# Designing a nanobody against FeoA

FeoA is a small bacterial protein involved in ferrous iron uptake. This one comes from Pseudomonadota, and the sequence may cover just one domain.

Target: MDMSRTVVPALDLVSLPRRQRATVAAIDWTRLAVPEARRLRELGFDEGVAVEVLHRASLGSGPIACRIGRMTVALRRAVAGAVHVAPATAE

Starting nanobody: EVKLVESGGGLVQPGGSLRLSCAASGSISRFILMGWYRQTPGKQRDLVADITSDGDTGYGDSVKGRFTISRDNTKNTVYLQMNSLKPEDTAVYYCYGLANGGATYWGQGTQVTVSS

Folding the sequences together gives this model.
């Protein structure tokens, strides 16, 4: 098993099942261009913020609709892949 | 009921320009994403361009540099300026909208034909 590899949460926004509640666990800011990082900050992505995927465009690699806090936003998949999440516990 | 209504299609010569418009009507307060897909007979719909409510744009590779998407959030309207048109741009262009609650909507399509 590759224990030397940086272990990130296996789940990111691209992989999070639709309608599963989660929280932002980490954002890989190094994967994002400056305008992309600025946009995520302006939209309120931060550790601990509630997030949920509402819809994935089935036509190729289209954007993902997600809820972040109390807002609904559209993210490009490349940007969404930088957002790592932890699923909320039931209850 | 929410409707997306396209306009501005037509016949144009190679090298020409067209401007497409898509207006949303009905009871929905805003779209978080609006844009355009196009389809030729026998093929899947391809992304042309889209724009988020906060102004982030995306383009298909074949149209980058030639097409420009813009948006008037006060009217729930999106525009596609199409320049340097080529015969391969001939297609039905569909307006697409993603609403705040996650529902998706498609327009009826408008034909664009680029032919000498």
């Amino acid at each position: 098993m590759d224990m030397s590899r940086t272990v990130v949460p296996a789940l990111d926004l691209v992989s999070l099942p639709r309608r599963q509640r989660a929280t932002v666990a980490a954002i890989d800011w190094t994967r994002l261009a400056v305008p992309e990082a600025r946009r995520l900050r302006e939209l309120g992505f931060d550790e601990g913020v509630a997030v949920e995927v509402l819809h994935r465009a089935s036509l190729g690699s289209g954007p993902i609709a997600c809820r972040i806090g109390r807002m609904t936003v559209a993210l490009r998949r490349a940007v969404a892949g930088a957002v790592h999440v932890a699923p909320a516990t039931a209850e | 009921e929410v409707k997306l209504v396209e306009s501005g299609g037509g016949l144009v010569q190679p090298g020409g320009s067209l401007r497409l418009s898509c207006a949303a009507s009905g009871s929905i307060s805003r779209f978080i994403l609006m844009g355009w897909y196009r389809q030729t007979p026998g093929k899947q719909r391809d992304l042309v361009a889209d724009i988020t409510s906060d102004g982030d744009t995306g383009y298909g590779d074949s149209v980058k540099g030639r097409f420009t998407i813009s948006r008037d959030n006060t009217k729930n309207t999106v525009y596609l300026q199409m320049n340097s048109l080529k015969p391969e741009d001939t297609a039905v262009y569909y307006c697409y909208g993603l609403a705040n609650g996650g529902a998706t909507y498609w327009g009826q399509g408008t034909q664009v034909t680029v032919s000498s």

The target site spans helical residues (Pro35, Arg39, Leu43), strands (Leu54, His55, Ile64, Ala65, Thr72 to Ala74) and loops (Ala57 to Leu59, Gly62, Pro63, Arg76). Numbering is sequential along each chain and follows no antibody scheme.

All structures and outcomes here are computed, not measured. Each mutant is built on and compared with the baseline, the best design so far. Mutated residues belong to the nanobody, and the residues they touch belong to the target.

## Mutant 1

Arg30 in CDR1 has no steady contact, Asp50 in CDR2 forms a salt bridge with target Arg76, and Gly102 in CDR3 grazes His55. Do Arg30→Pro, Asp50→Ser and Gly102→Ser leave binding better or worse?

Result: Predicted binding is worse, with no reliable pose. Serine cannot replace the charge pairing with Arg76, which may contribute.

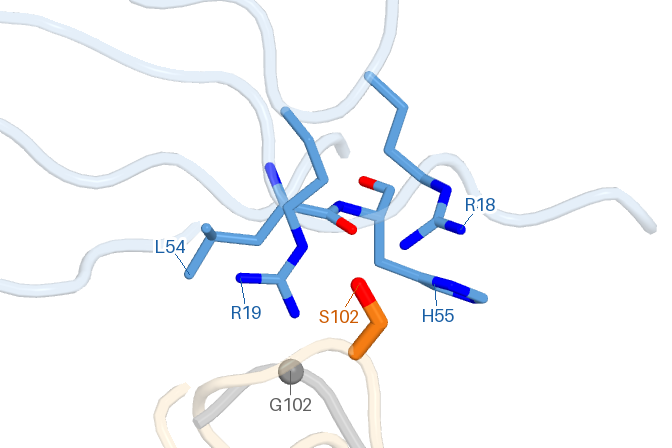
Gly102→Ser overlaid on the baseline pose near Leu54 and His55, with the old side chain gray, the new one orange and target residues blue. Only one of the repeated predictions is pictured each time, with dashes for its possible hydrogen bonds; the description keeps to bonds found in a majority of the models.

## Mutant 2

In CDR3, Tyr96 brushes target Ala57 and Gly101 brushes Arg19. How does a mutant with Tyr96→Phe and Gly101→Phe bind?

Result: It is predicted to bind more weakly, and its placement is uncertain. Such faint original contacts do not explain the loss.

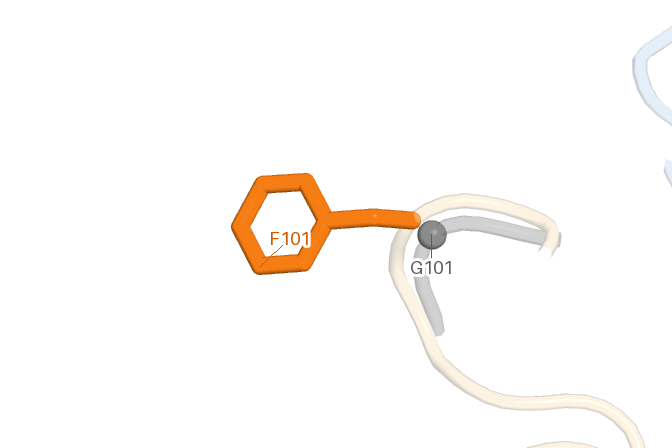
Gly101→Phe, with no target residue close enough to draw.

## Mutant 3

Asp50→Gln neutralizes the partner of target Arg76, and Gly102→Lys adds a long cation at the edge of His55. What happens to predicted affinity?

Result: It falls, and no convincing complex emerges. Both mutations make the binder more positive, which probably suits this arginine-rich surface poorly.

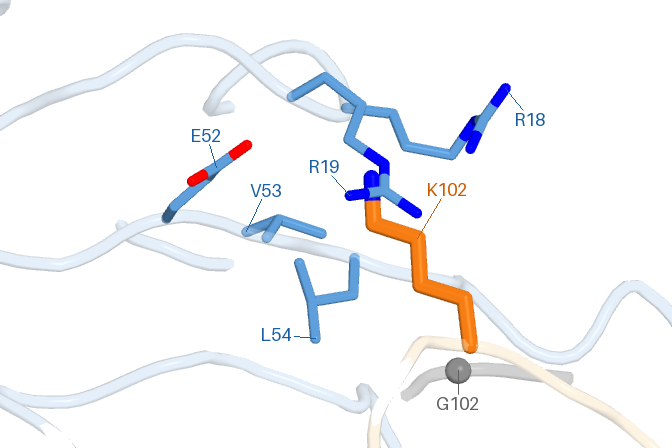
Gly102→Lys overlaid on the baseline pose near Arg18, Arg19 and Leu54.

## Mutant 4

Asp56 in CDR2 rests against target Arg39 and holds Arg76 through a salt bridge and a backbone hydrogen bond. Gly102 grazes His55. Do Asp56→Gln and Gly102→Tyr tighten or loosen the modelled complex?

Result: They loosen it, leaving no dependable pose. Gly102 has now changed in three losing mutants, so it may have little room for a side chain.

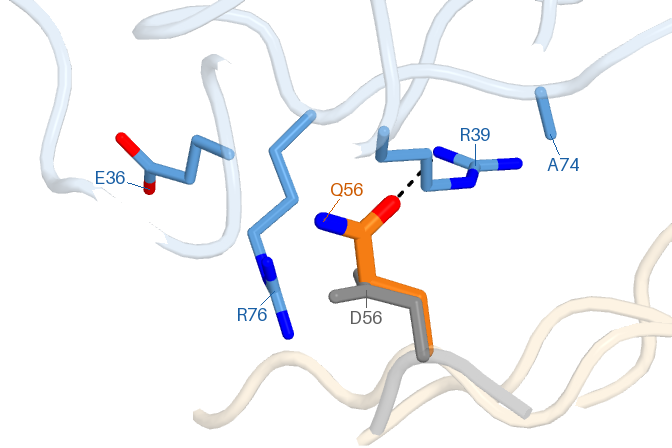
Asp56→Gln with Glu36, Arg39, Ala74 and Arg76.

## Mutant 5

Thr52 in CDR2 lightly touches target Arg39, Ala74 and Arg76, while Gly101 brushes Arg19. What is the verdict on Thr52→Val with Gly101→Asn?

Result: Neutral, with predicted binding about equal. The nanobody docks differently, with Val52 against His55 and Asn101 making no steady contact, so this says little about the original pose. The baseline stays.

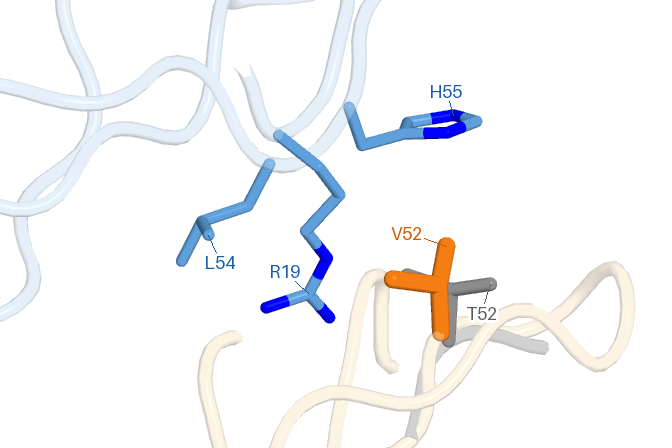
Thr52→Val near Arg19, Leu54 and His55, with the old binder overlaid on the new pose.

## Mutant 6

Thr57 in CDR2 skims target Arg76, and Thr104 in CDR3 lies against His55. Is Thr57→Ala with Thr104→Asp an upgrade or a downgrade?

Result: A large predicted upgrade, and the new baseline. Asp104 keeps the packing and adds hydrogen bonds to His55 and the backbone of target Ser58. The binder's Ala57 still only skims Arg76. Elsewhere, binder Leu33 gains packing on Ala74 and Tyr96 on Pro63, while Asp54 loses packing on Arg39. A carboxylate accepts hydrogen bonds well, making Asp104 the likelier contributor, though it is not tested alone.

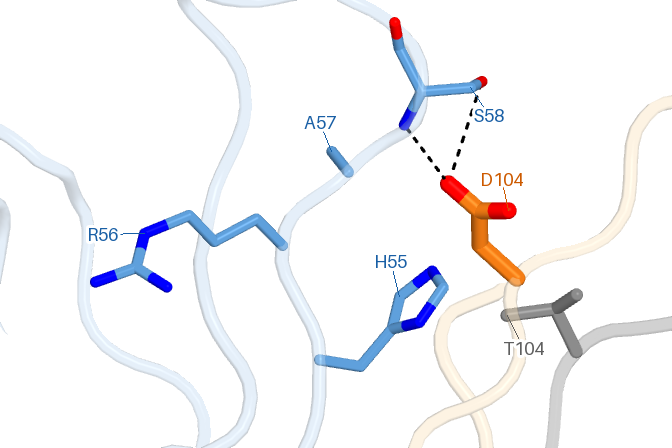
Thr104→Asp with target His55, Arg56, Ala57 and Ser58.

## Mutant 7

In CDR2, Asp50 and Asp54 form salt bridges with target Arg76 and Arg39, respectively, while Tyr96 sits on Pro63. Do Asp50→Gln, Asp54→Glu and Tyr96→Ile leave binding better or worse?

Result: Far worse in the prediction, with no reliable pose. One charge disappears, another moves outward and a ring leaves the proline, and any of these could matter.

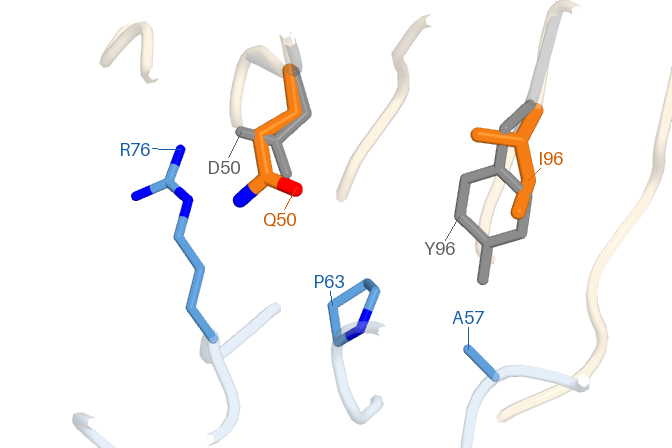
Asp50→Gln and Tyr96→Ile overlaid on the baseline pose near target Ala57, Pro63 and Arg76.

## Mutant 8

Asp54 pairs with target Arg39, and Gly58 in CDR2 barely reaches Arg76. How does a mutant with Asp54→Asn and Gly58→Asn bind?

Result: More weakly, according to the model. Asn58 settles against Arg76, but Asn54 has no steady partner and binder Thr52 loses packing on Arg39. Asparagine nearly matches aspartate in shape, suggesting that position 54 needs the charge.

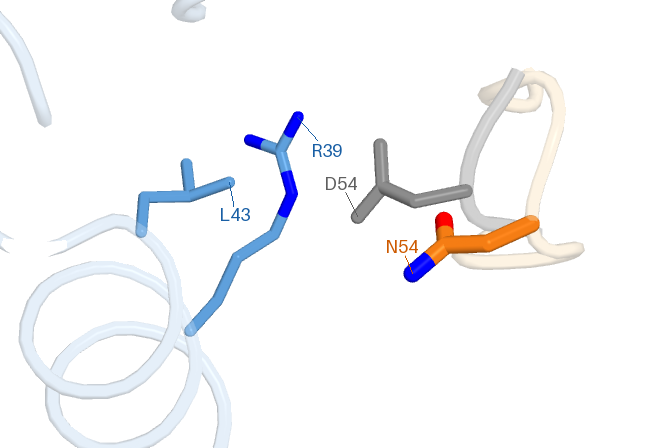
Asp54→Asn with Arg39 and Leu43.

## Mutant 9

Asp54 and Asp56 form salt bridges with target Arg39 and Arg76, and Asn100 in CDR3 grazes target Leu54 and Thr72. What do Asp54→Ser, Asp56→Ser and Asn100→His do to predicted affinity?

Result: It falls sharply, and the placement becomes uncertain. Removing two acids that face arginines is a plausible cause.

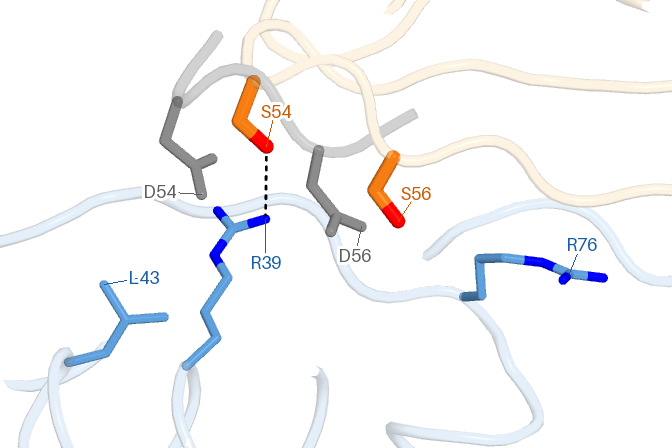
Asp54→Ser and Asp56→Ser with Arg39, Leu43 and Arg76.

## Mutant 10

Asp54 pairs with target Arg39, and Gly102 now makes a backbone hydrogen bond to His55. Do Asp54→His and Gly102→Asp tighten or loosen the modelled complex?

Result: They loosen it greatly, with no convincing pose. Net charge is roughly preserved, so an acid's location probably matters too, as may glycine's flexibility.

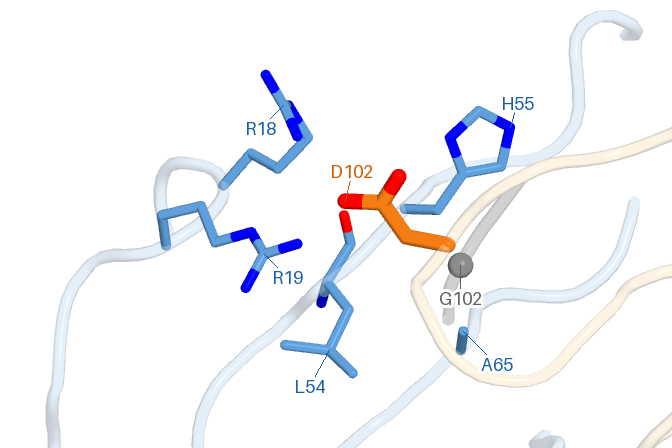
Gly102→Asp overlaid on the baseline pose near Arg19, Leu54, His55 and Ala65.

## Mutant 11

Gly58 skims target Arg76, and Tyr96 rests on Pro63. What is the verdict on Gly58→Phe with Tyr96→Pro?

Result: Strongly unfavorable for predicted binding, with no dependable pose. Proline removes the aromatic ring and may distort the base of CDR3, while phenylalanine may crowd Arg76.

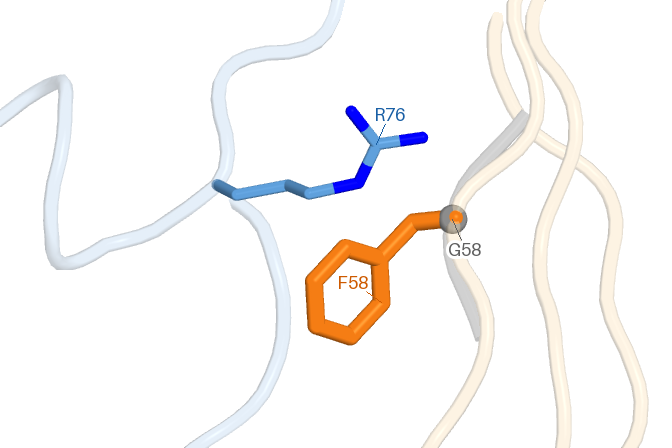
Gly58→Phe overlaid on the baseline pose beside Arg76.

## Mutant 12

Asp50 pairs with target Arg76, Tyr96 covers Pro63, and Asn100 grazes Leu54 and Thr72. Are Asp50→Gly, Tyr96→Asp and Asn100→Tyr together an upgrade or a downgrade?

Result: A steep predicted downgrade, without a trustworthy complex. Deleting a salt bridge and placing a charge against nonpolar Pro63 could both be costly.

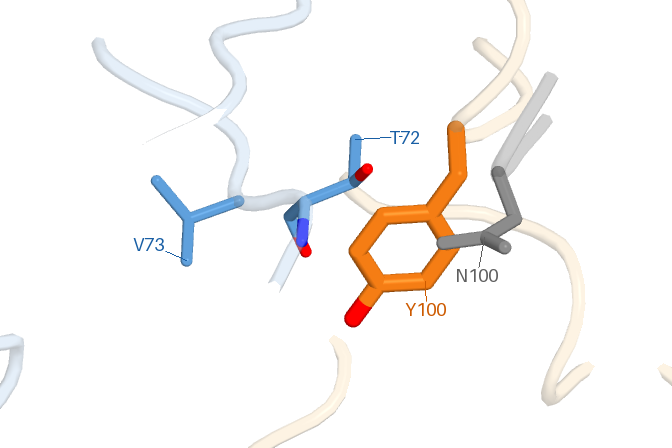
Asn100→Tyr overlaid on the baseline pose near Thr72 and Val73.

## Mutant 13

In CDR3, Leu98 nestles against target Pro63 and Ala65, and Ala103 brushes His55. Do Leu98→Val and Ala103→Tyr leave binding better or worse?

Result: Predicted binding is far worse, and the pose is unresolved. Valine may fall short of the nonpolar patch, or tyrosine may be too bulky beside His55.

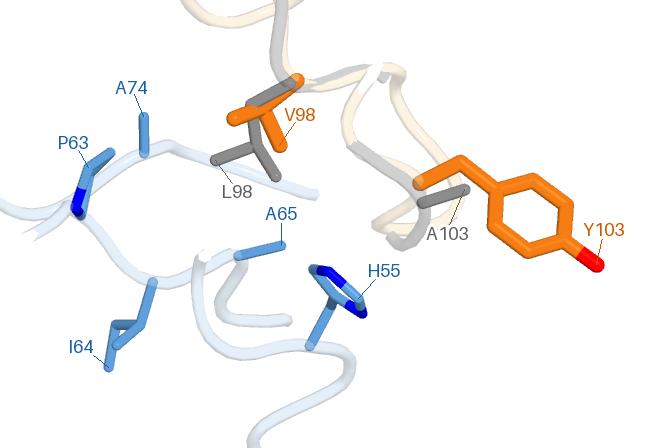
Leu98→Val and Ala103→Tyr overlaid on the baseline pose near His55, Pro63 and Ala65.

## Mutant 14

Asp54 pairs with target Arg39, and Leu98 contacts Pro63 and Ala65. How does a mutant with Asp54→Asn and Leu98→Phe bind?

Result: Much more weakly in the model, with no reliable pose. Asp54→Asn accompanies a smaller loss in mutant 8, so phenylalanine may add a poor fit to the missing charge.

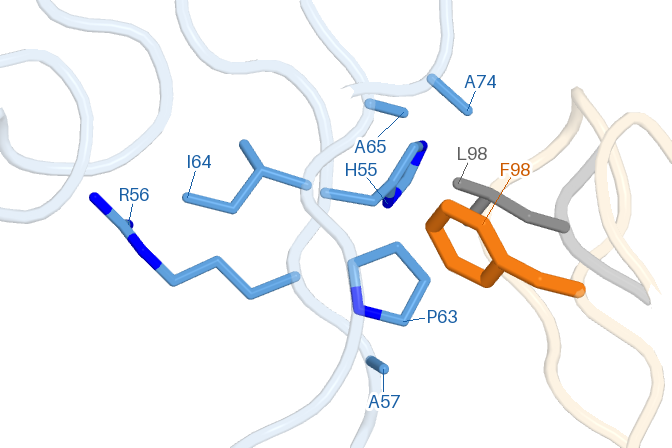
Leu98→Phe with His55, Pro63, Ile64, Ala65 and Ala74.

## Mutant 15

In CDR2, Ile51 has no steady contact and Gly58 skims target Arg76. Asp56 leans on Arg39 and makes a salt bridge and a backbone hydrogen bond with Arg76. What do Ile51→Asp, Asp56→Leu and Gly58→Asn do to predicted affinity?

Result: It rises, and this mutant becomes the baseline. Leu56 keeps the backbone bond and packs against Pro35, Glu36 and Arg39. Asn58 lies against Arg76, which Asp51 just reaches. Binder Asp54 regains packing on Arg39, although Asp104 loses its hydrogen bond and packing with His55.

The broader packing may outweigh the lost salt bridge, and Asp51 may make up some charge. Asn58's contact also appears in mutant 8, so it seems not to offset losing Asp54.

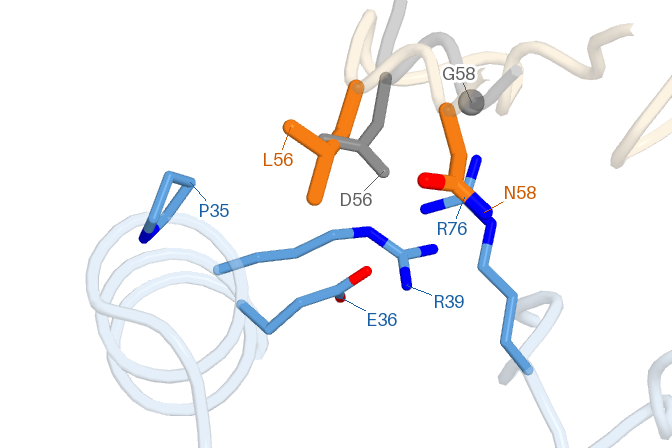
Asp56→Leu and Gly58→Asn with Pro35, Glu36, Arg39 and Arg76.

## Mutant 16

Ile32 in CDR1 covers target Ala65, Thr72, Val73 and Ala74. Leu56 lies against Pro35, Glu36 and Arg39, and the binder's Ala57 skims Arg76. Do Ile32→Thr, Leu56→Met and Ala57→Thr tighten or loosen the modelled complex?

Result: They loosen it greatly. Met56 and Thr57 keep their predecessors' contacts, and binder Asp104 recovers its hold on His55, but Thr32 only grazes Thr72 to Ala74. The likeliest cause is that the smaller, more polar threonine leaves this strand surface poorly covered.

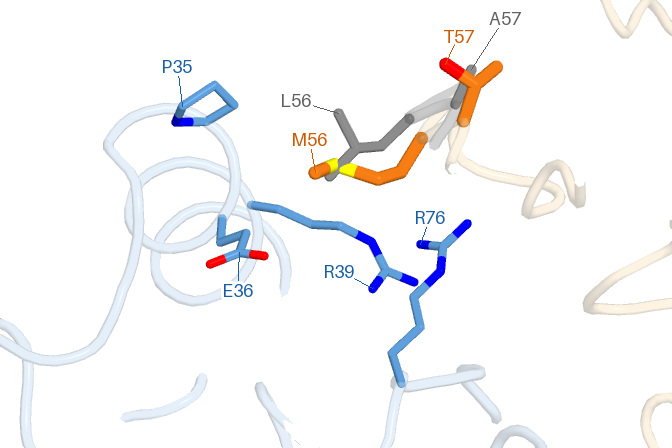
Leu56→Met and Ala57→Thr with Pro35, Glu36, Arg39 and Arg76.

## Mutant 17

Asp54 packs and pairs with target Arg39, while Leu56 spans Pro35, Glu36 and Arg39. What is the verdict on Asp54→Arg with Leu56→Glu?

Result: Strongly unfavorable, with much weaker predicted binding. Arg54 rests on Leu43, perhaps repelled by Arg39. Glu56 takes up a salt bridge with Arg39 but gives up Pro35 and Glu36. Binder Ile32 also loses packing on Thr72, and Thr52 on Arg39. Relocating the bridge apparently does not compensate.

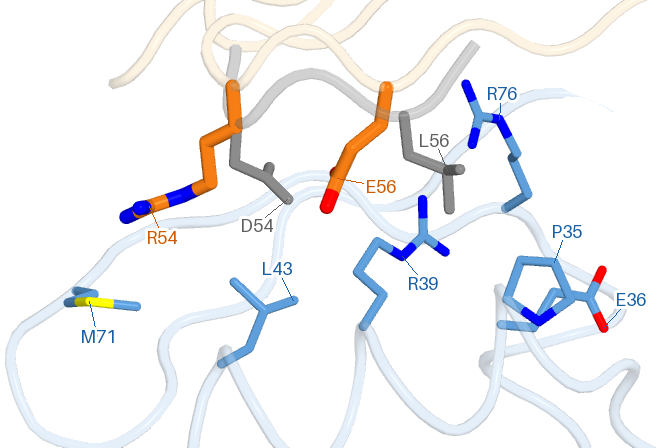
Leu56→Glu and Asp54→Arg with Pro35, Glu36, Arg39, Leu43 and Arg76.

## Mutant 18

Leu56 packs on the target helix and bonds to Arg76 through its backbone. Tyr96 and Leu98 share Pro63, and Leu98 also reaches Ala65. Are Leu56→Phe, Tyr96→Leu and Leu98→Ile together an upgrade or a downgrade?

Result: A large predicted downgrade. Phe56 keeps the packing but drops the backbone bond. Leu96 and Ile98 still meet Pro63, but Ile98 misses Ala65, as does binder Ile32. Asp54 loses packing on Arg39, and Gly102 loses its bond to His55, while Asp104 gains one. All three replacements are hydrophobic, so shape probably matters as well.

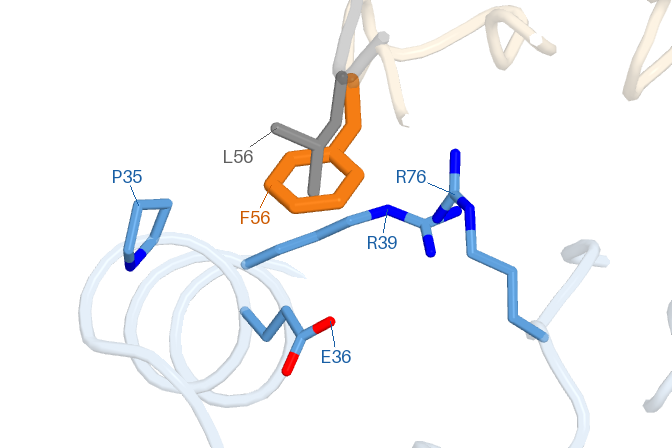
Leu56→Phe with Pro35, Glu36, Arg39 and Arg76.

## Mutant 19

Leu56 contacts target Pro35, Glu36 and Arg39 and keeps its backbone bond to Arg76, while Ala103 brushes His55. Do Leu56→Asn and Ala103→Gly leave binding better or worse?

Result: Better in the prediction, giving a new baseline. Asn56 gives up Pro35 and Glu36, but retains Arg39 and the backbone bond and adds another hydrogen bond to Arg76. Gly103 takes over Gly102's backbone bond to His55, and Asp104 bonds to His55 again. Glycine may let CDR3 settle more comfortably, though the two mutations' effects cannot be separated.

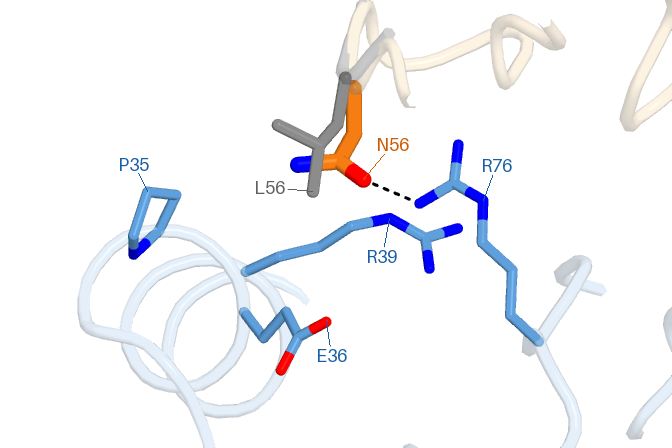
Leu56→Asn with Pro35, Glu36, Arg39 and Arg76.

## The resulting design

Mutant 19 is the best overall, with a confidently modelled interface and far better predicted binding than the start. It carries Ile51→Asp, Asp56→Asn, Thr57→Ala, Gly58→Asn, Ala103→Gly and Thr104→Asp.

Final nanobody: EVKLVESGGGLVQPGGSLRLSCAASGSISRFILMGWYRQTPGKQRDLVADDTSDGNANYGDSVKGRFTISRDNTKNTVYLQMNSLKPEDTAVYYCYGLANGGGDYWGQGTQVTVSS

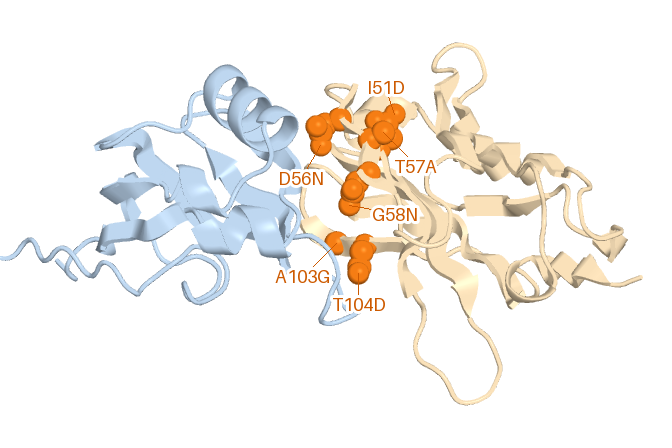
The final complex, with the target pale blue, the binder pale orange and side chains that differ from the start as orange spheres.

## What FeoA wants from a binder

Every mutant combines mutations, so these preferences are inferences.

At the target's arginines, the predictions favor aspartates at binder positions 50 and 54, paired with Arg76 and Arg39. Position 56 can do without a charge: leucine and asparagine both appear in improved designs, each keeping the backbone bond to Arg76. Binder Thr52 and Asn58 add packing against the arginines.

Across the target's nonpolar patch, from Pro63 to Ala65 and Thr72 to Ala74, the predictions favor the binder's Ile32, Leu33, Tyr96 and Leu98. Framework Tyr37 and Trp106 cover target Leu59. Near target His55 and Ser58, they favor a glycine-rich CDR3 followed by Asp104 as a hydrogen-bond acceptor.

The predictions argue against replacing the binder's Asp50 or Asp54, adding a side chain at 102, placing aromatic bulk at 56, 58 or 103, making position 32 smaller and polar, or reshaping Tyr96 and Leu98, even with other hydrophobic residues.